Engineer: The target is a DUF1653 domain-containing protein from Bacillus, possibly just one domain of it. Its site is mostly strands and loops, mixing aromatic and acidic side chains. The binder is an antibody Fv, numbered sequentially along each chain.

Target: MRVKDLILNQFTKGKKYEITHYDEDNGFTKYKGAVEAIDSTSIFVIVYECDGEKDEGSTWIHWREIDAIEEIE

Starting design: VH: EVQLVESGGGLVQPGRSLRLSCTASGFTFSDYYMSWVRQAPGKGLEWVAEILDMKYDYHTEYAESVKGRFTISRDDSKSIVYLQMNSLRTEDTALYYCTRVDYVKDKKFPNPYYFMDVWGKGTTVTVSS VL: DIQMTQSPSSVSASVGDRVTITCRASQSVYNSLNWYQQKPGKAPKLLIYAASNLQSGVPSRFSGSGSGTDFTLTISSLQPEDFASYFCQQRFLYPYTFGGGTKVEME

Predicted starting complex, target first:
């Protein structure tokens, strides 16, 4: 089983997660959002909270840039 | 000057192979994704394949119509992207464009919006008996 | 695959006219929608990225609008150099499909 598949299989379309994203340029960012699409390498997240502050946006996150995952009910 | 120059097109019989090359100049080739887009005579545009950069392990994606037959690859040291086309069919007849994929992203939400900002003039592939 | 339905397939217009072209996606592509211009015998040229952002060097008479499934390219006052074909492309999910194109031709 490829590591990317192990990571991407943690996500279910339409469910909400807290995701810690690591980017070499920006460091760690923690998002709360709903995963609305999953491609072969990445997840697309509609974000409602960024680093503890209410915020709205969307982002594609590559599997290699995912540091932590926690499902939110 | 940013340029993409395609080569390797020609007339071939069905079932044969061709390799297209695209030579890039005027920009840092290794920082960009690269794609192939084709246009059959008198028809619209069809995205064919795309290859990412080294950061993402040169990940590749293909249109369903070419998957298993075509292979996109790149050589960053030579600034060349390739399209290996095997088991060619008459419906592969088209003008093949090489494209540079660029993006913009928001700093807070690094959701890149990708687009093809540089296009070559294309190389013609004709697959005919 | 996400189908992109572009309309009209052609439009006859005069210099100075407002021209509106639409593109509809079979499912949401959010803002991941680009517009390209192609003149006969030439490679396509990027006009608009991410639904509404004008590419550098593109005249301000071009504008894009829409999100989700319904998108519009507008040319506010058609110029002689704008007689061309126009294509939308979604870049949300593989494969990155184009619309069928719209030919804008002289009346």
């Amino acid at each position: 089983m490829r590591v990317k598949d192990l990571i991407l299989n943690q996500f279910t379309k339409g469910k909400k997660y807290e995701i810690t994203h690591y980017d070499e340029d920006n460091g760690f960012t923690k998002y709360k959002g709903a995963v609305e699409a999953i491609d072969s390498t990445s997840i697309f997240v509609i974000v409602y909270e960024c680093d503890g502050e209410k915020d709205e946006g969307s982002t594609w996150i590559h599997w290699r840039e995912i540091d932590a995952i926690e499902e939110i009910e | 000057e940013v340029q993409l120059v395609e080569s390797g097109g020609g007339l071939v019989q069905p079932g044969r192979s061709l390799r297209l090359s695209c030579t890039a100049s005027g920009f840092t080739f290794s920082d960009y994704y690269m794609s192939w887009v084709r246009q059959a005579p008198g028809k619209g545009l069809e995205w064919v394949a795309e290859i990412l950069d080294m950061k993402y392990d040169y990940h590749t994606e293909y249109a369903e119509s070419v998957k298993g037959r075509f292979t996109i690859s790149r050589d960053d040291s030579k600034s060349i992207v390739y399209l290996q086309m095997n088991s060619l069919r008459t419906e592969d007849t088209a003008l093949y464009y090489c494209t540079r994929v660029d993006y913009v992203k928001d700093k807070k939400f690094p959701n890149p919006y990708y687009f093809m900002d540089v296009w070559g003039k294309g190389t013609t592939v004709t697959v005919s008996s | 695959d996400i189908q992109m339905t572009q309309s009209p397939s052609s439009v006859s217009a005069s210099v100075g006219d407002r021209v509106t072209i639409t593109c509809r996606a079979s499912q949401s592509v959010y803002n991941s929608l680009n517009w390209y211009q192609q003149k006969p015998g030439k490679a396509p040229k990027l006009l608009i990225y991410a639904a509404s952002n004008l590419q550098s060097g593109v005249p301000s008479r071009f504008s894009g609008s829409g999100s989700g499934t319904d998108f519009t390219l507008t040319i506010s006052s058609l110029q002689p150099e704008d007689f061309a074909s126009y294509f939308c492309q979604q870049r949300f999910l593989y494969p990155y499909t184009f619309g069928g194109g719209t030919k804008v031709e002289m009346e």

Analyst: Nothing here comes from an assay; all structures and effects on binding are a model's predictions.

Engineer: What does heavy-chain Tyr56His do?

Analyst: Predicted binding is stronger, and this candidate becomes the parent sequence. The CDR-H2 histidine still rests against target His62 but lacks tyrosine's hydrogen bond to target Glu65. The benefit may be indirect: heavy-chain Lys55 gains a salt bridge to target Glu24, and heavy-chain Pro110 meets target Asp23.

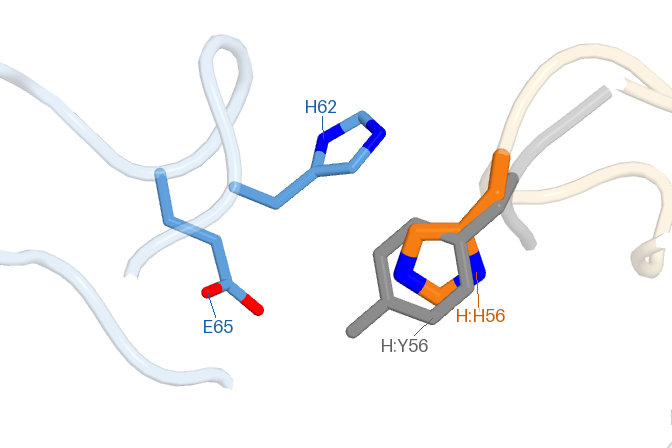
Heavy-chain Tyr56His beside target His62 and Glu65, with the old side chain gray, the new orange and target residues blue. Here and below, any dashes link polar atoms that lie close in one sampled model; the text goes by what most predictions agree on, which may be fewer bonds.

Engineer: And light-chain Tyr94Arg?

Analyst: The modelled interface improves, so the edit stays. This CDR-L3 tyrosine only grazes target Asp39 and Ser40, whereas arginine forms a salt bridge with that aspartate. Pairing the charges plausibly outweighs light-chain Phe92 losing contact with target Ala37.

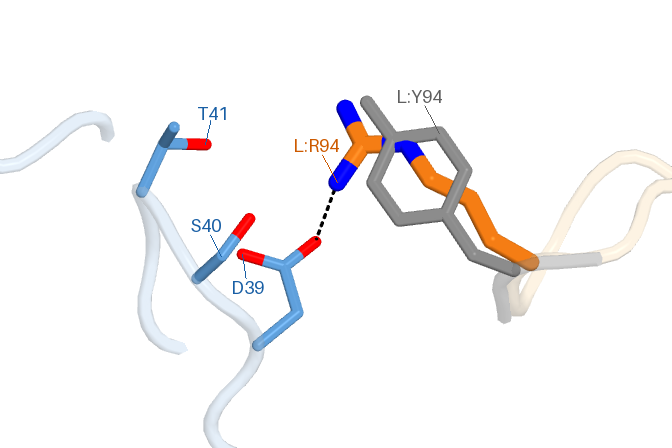
Light-chain Tyr94Arg with target Asp39, Ser40 and Thr41.

Engineer: How does heavy-chain Lys107Pro fare?

Analyst: Predicted binding is weaker, and the parent sequence stands. The CDR-H3 lysine brushes target Asn26, while proline makes no lasting contact. So small a loss explains little, though proline may restrict the loop's backbone.

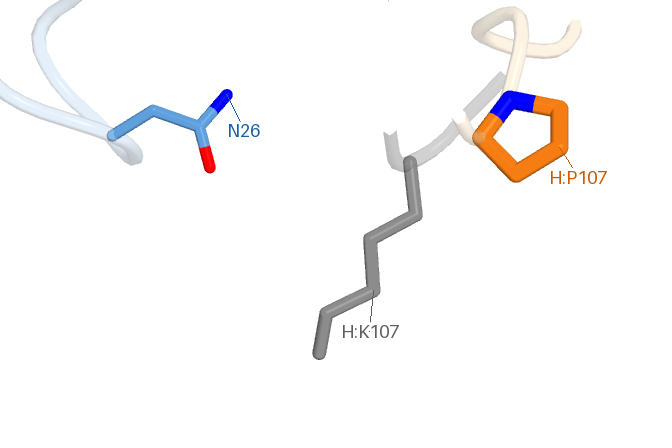
Heavy-chain Lys107Pro with target Asn26.

Engineer: What about light-chain Phe92Tyr?

Analyst: The modelled interface deteriorates sharply, so phenylalanine stays. In CDR-L3 it lies against target Phe44 and Trp60. With tyrosine the pose is different, and the residue meets target Ile46 and Gly57, with a backbone hydrogen bond to target Ser58. The added hydroxyl may be poorly accommodated in the original aromatic patch.

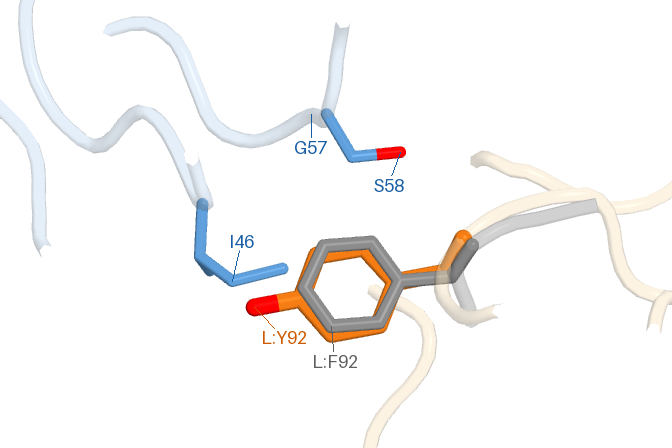
Light-chain Phe92Tyr with target Ile46, Gly57 and Ser58, the old binder overlaid on the new pose.

Engineer: What comes of heavy-chain Pro112Asp with light-chain Ser32Lys?

Analyst: Together they strengthen predicted binding, and both enter the parent sequence. In CDR-L1, where serine has no stable contact, lysine reaches target Phe44 and hydrogen-bonds to the backbone and side chain of target Ser58. Heavy-chain position 112 merely trades a faint touch on target Trp60 for one on Ser58. Elsewhere, heavy-chain His56 gains a hydrogen bond to target Glu65, while heavy-chain bonds to target Ser40 disappear. The contacts point toward lysine, but this candidate cannot separate the edits.

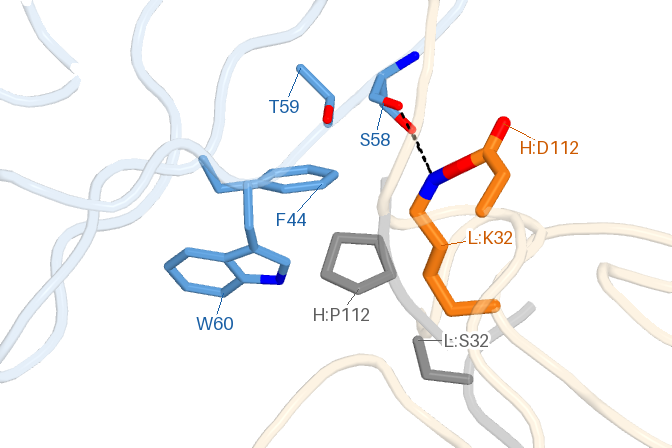
Light-chain Ser32Lys and heavy-chain Pro112Asp with target Phe44, Ser58, Thr59 and Trp60.

Engineer: And heavy-chain Lys107Pro on this parent sequence?

Analyst: It weakens predicted binding and is dropped. Lysine now lies against target Asn26 and Thr29, hydrogen-bonds with target Phe28 and Tyr31, and forms a salt bridge with target Asp51. Proline, lacking the reach, charge and hydrogen-bond donors, only skims that asparagine.

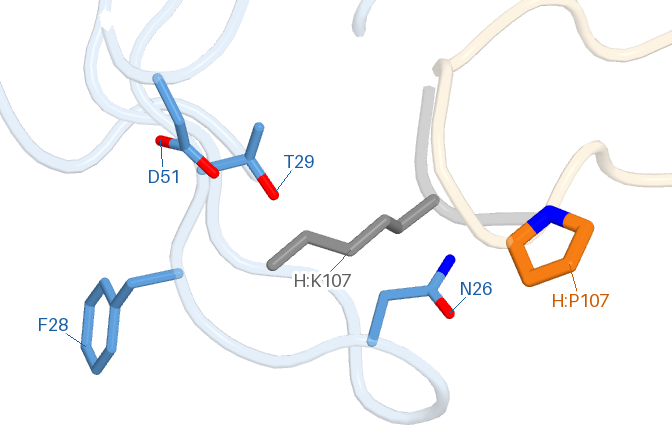
Heavy-chain Lys107Pro with target Asn26, Phe28, Thr29 and Asp51.

Engineer: What does light-chain Lys32Asn do?

Analyst: Predicted binding is far weaker, so lysine remains. Asparagine loses the contacts with target Phe44 and Ser58. It can donate hydrogen bonds but is probably too short to deliver them here. This single edit shows that the lysine matters in its own right.

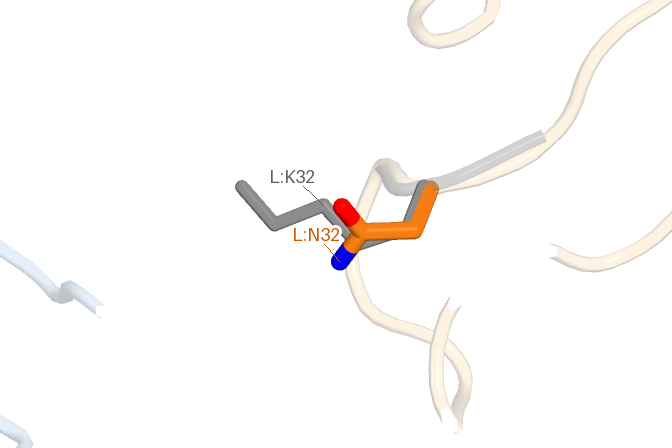
Light-chain Lys32Asn, with the old binder overlaid on the new pose.

Engineer: How about heavy-chain His59Tyr?

Analyst: The modelled interface deteriorates, and histidine stays. Either CDR-H2 ring sits against target Thr41, and tyrosine even adds a hydrogen bond to target Ser40. The contacts do not explain this result.

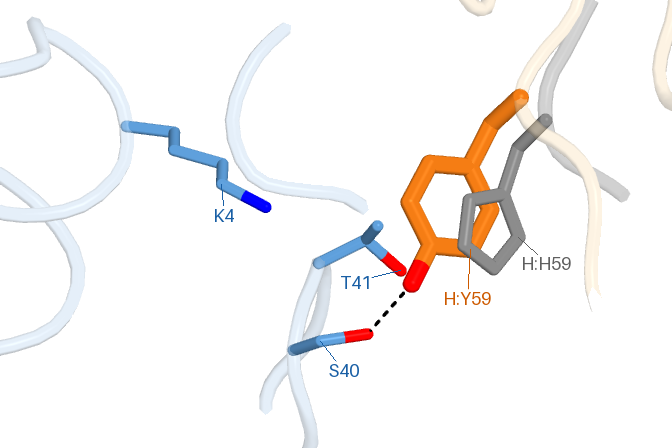
Heavy-chain His59Tyr with target Lys4, Ser40 and Thr41.

Engineer: And heavy-chain Val104Tyr?

Analyst: Predicted binding is stronger, and the edit is carried forward. Neither residue steadily touches the target, but the pose shifts. Heavy-chain Lys105 leaves target Asp25 to rest on target His21 and hydrogen-bond to target Thr59, while heavy-chain Glu61 regains its bond to target Ser40. The larger ring may act by reshaping CDR-H3.

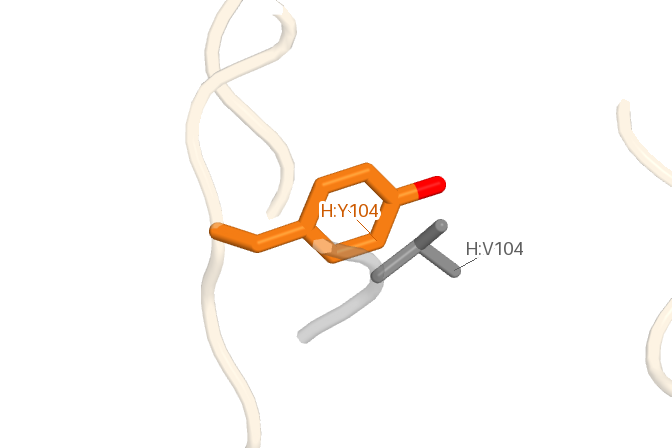
Heavy-chain Val104Tyr, with the old binder overlaid on the new pose.

Engineer: What happens with light-chain Asn31Leu?

Analyst: The modelled interface deteriorates, leaving the parent sequence unchanged. Asparagine's glancing contact with target Ser58 goes, and neighbouring light-chain Lys32 loses packing and a hydrogen bond there. The polar asparagine may help position that lysine.

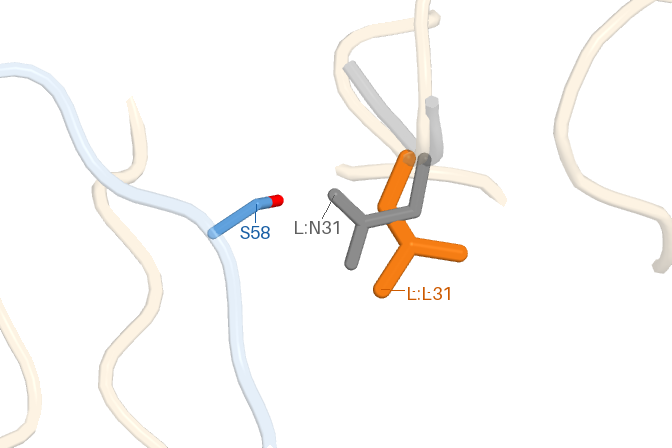
Light-chain Asn31Leu with target Ser58.

Engineer: What about heavy-chain Asp53Asn and Phe109Lys together?

Analyst: Predicted binding is weaker, and neither is kept. Position 53 in CDR-H2 has no stable target contact either way, and position 109 in CDR-H3 only grazes target Asp55, with no salt bridge from the new lysine. Heavy-chain Lys105 loses its packing against target His21, but which edit is responsible is unclear.

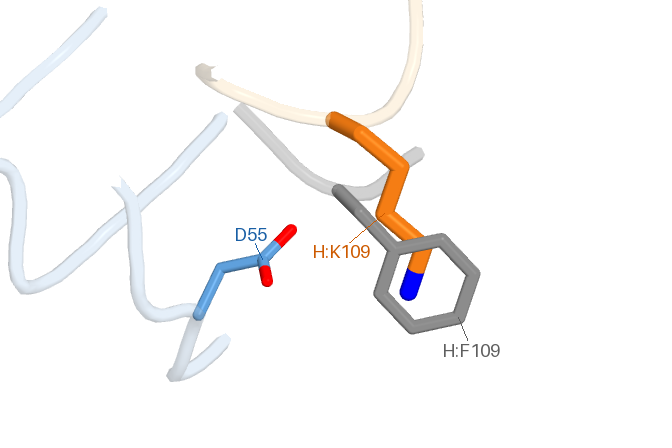
Heavy-chain Phe109Lys with target Asp55.

Engineer: And heavy-chain His56Tyr with light-chain Lys32Tyr?

Analyst: The modelled interface deteriorates greatly, so both are discarded. Heavy-chain position 56 keeps its contacts with target His62 and Glu65. Light-chain Tyr32 lies against target Phe44 and Trp60 but lacks lysine's hydrogen bonds to target Ser58. The pose shifts, with heavy-chain Phe109 gaining packing and heavy-chain Lys105 losing contacts. Aromatic packing seems a poor substitute for those bonds, though neither edit is isolated here.

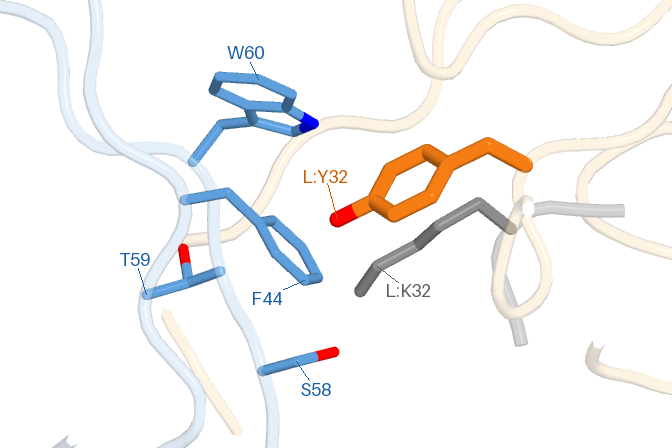
Light-chain Lys32Tyr with target Phe44, Ser58, Thr59 and Trp60.

Engineer: How does heavy-chain Lys107Pro fare with heavy-chain Tyr104 in place?

Analyst: Predicted binding is much weaker, and lysine is retained. Here it hydrogen-bonds to the backbone of target Asn26 and Phe28 and leans on target Asn26 and Thr29. Proline hardly reaches the asparagine. Heavy-chain Lys105 and Pro110 also lose contacts, suggesting a disturbance along the loop.

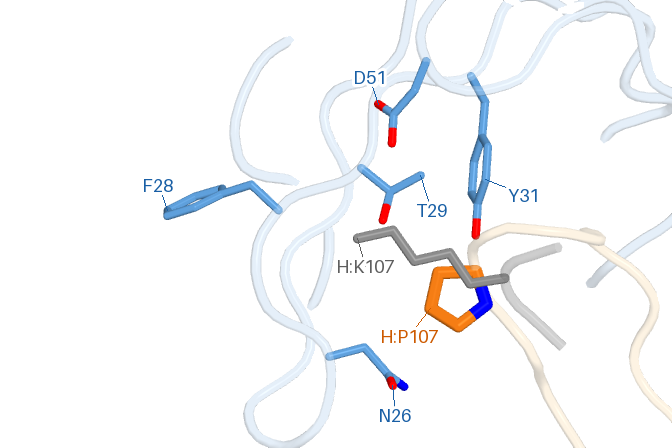
Heavy-chain Lys107Pro with target Asn26, Phe28, Thr29, Tyr31 and Asp51.

Engineer: What does heavy-chain Phe115Tyr do?

Analyst: Predicted binding is about the same, so the parent sequence stands. Neither CDR-H3 ring steadily engages the target, which may be why the hydroxyl matters little.

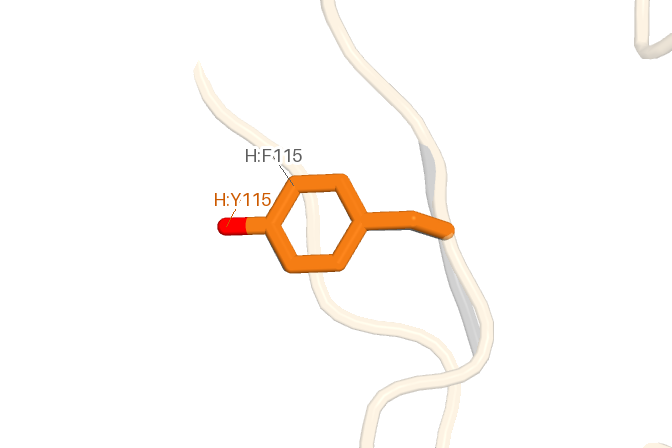
Heavy-chain Phe115Tyr, with no target residue near enough to draw.

Engineer: How about heavy-chain Phe109Tyr and Asp112Tyr?

Analyst: The modelled interface deteriorates markedly, and both are dropped. Heavy-chain Tyr109 makes fuller contact with target Asp55. At heavy-chain position 112, aspartate now rests on target Thr59 and hydrogen-bonds to the backbone of target Trp60; tyrosine bonds to target Asp23 instead. Heavy-chain Lys105 also leaves that strand for target Asp23. The bulky ring at 112 may pry the loop away, though either edit could contribute.

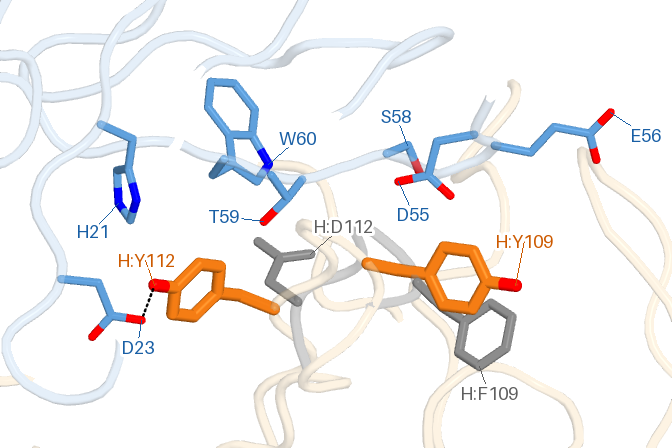
Heavy-chain Asp112Tyr and Phe109Tyr with target residues including Asp23, Asp55, Thr59 and Trp60.

Engineer: And heavy-chain Asp102Asn?

Analyst: The modelled interface holds roughly level, and the edit is not adopted. Neither CDR-H3 residue makes lasting target contact. Heavy-chain Lys107 gains a hydrogen bond to target Thr29, without evident benefit.

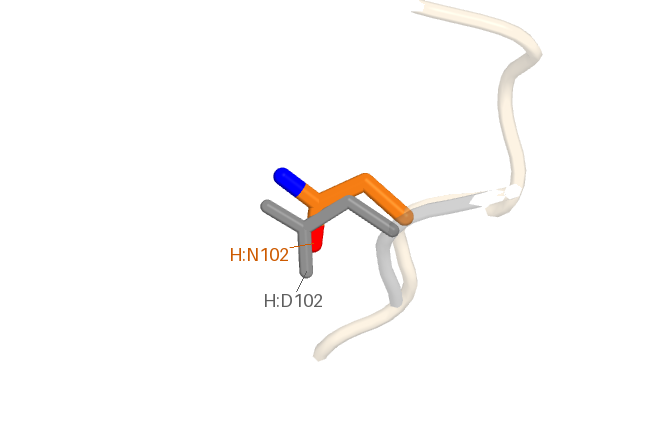
Heavy-chain Asp102Asn, with no target residue near enough to draw.

Engineer: What comes of heavy-chain Asp112Lys with light-chain Arg94Tyr?

Analyst: Predicted binding is far weaker, and neither is kept. Lysine loses aspartate's bond to the backbone of target Trp60 and only brushes target Thr59 and Glu65. Tyrosine gives up the salt bridge to target Asp39. Heavy-chain Lys105 and Lys107 lose hydrogen bonds too, perhaps because another positive charge unsettles their loop. Each edit's share is unknown.

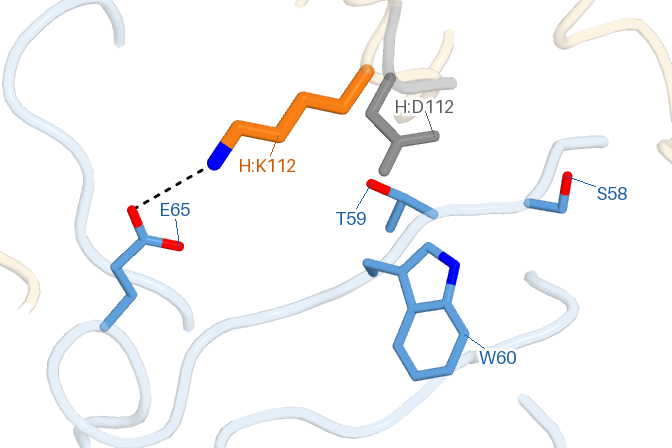
Heavy-chain Asp112Lys with target Ser58, Thr59, Trp60 and Glu65.

Engineer: Which candidate is best overall?

Analyst: The one carrying heavy-chain Tyr56His, Val104Tyr and Pro112Asp with light-chain Ser32Lys and Tyr94Arg. Its predicted binding is far stronger than the starting design's, and its interface is modelled with confidence.

Final design: VH: EVQLVESGGGLVQPGRSLRLSCTASGFTFSDYYMSWVRQAPGKGLEWVAEILDMKHDYHTEYAESVKGRFTISRDDSKSIVYLQMNSLRTEDTALYYCTRVDYYKDKKFPNDYYFMDVWGKGTTVTVSS VL: DIQMTQSPSSVSASVGDRVTITCRASQSVYNKLNWYQQKPGKAPKLLIYAASNLQSGVPSRFSGSGSGTDFTLTISSLQPEDFASYFCQQRFLRPYTFGGGTKVEME

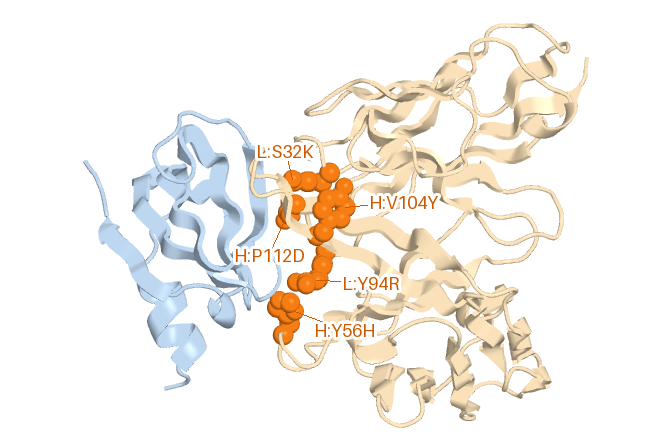
The final complex, target pale blue and binder pale orange, with side chains that differ from the start as orange spheres.

Engineer: So what does this target want from a binder?

Analyst: The predictions favor hydrogen bonds along the target strand from Ser58 to Trp60, flanked by hydrophobic packing and paired charges. On the light chain, that means a long donor, Lys32, for target Ser58, and positive Arg94 for target Asp39. Light-chain Tyr30, Phe92 and Leu93 cover the target's Phe44, Ile46 and Trp60 patch.

On the heavy chain, they favor Lys105 and compact Asp112 against that strand, flexible Lys107 reaching the backbone of target Asn26 and Phe28, and Tyr104, apparently as indirect support. Heavy-chain His56 meets target His62 and Glu65, and acidic heavy-chain Asp57 pairs with target Arg64.

They disfavor heavy-chain Pro107 and Tyr59, and light-chain Leu31, Asn32 and Tyr92, where even an added hydroxyl changes the modelled pose.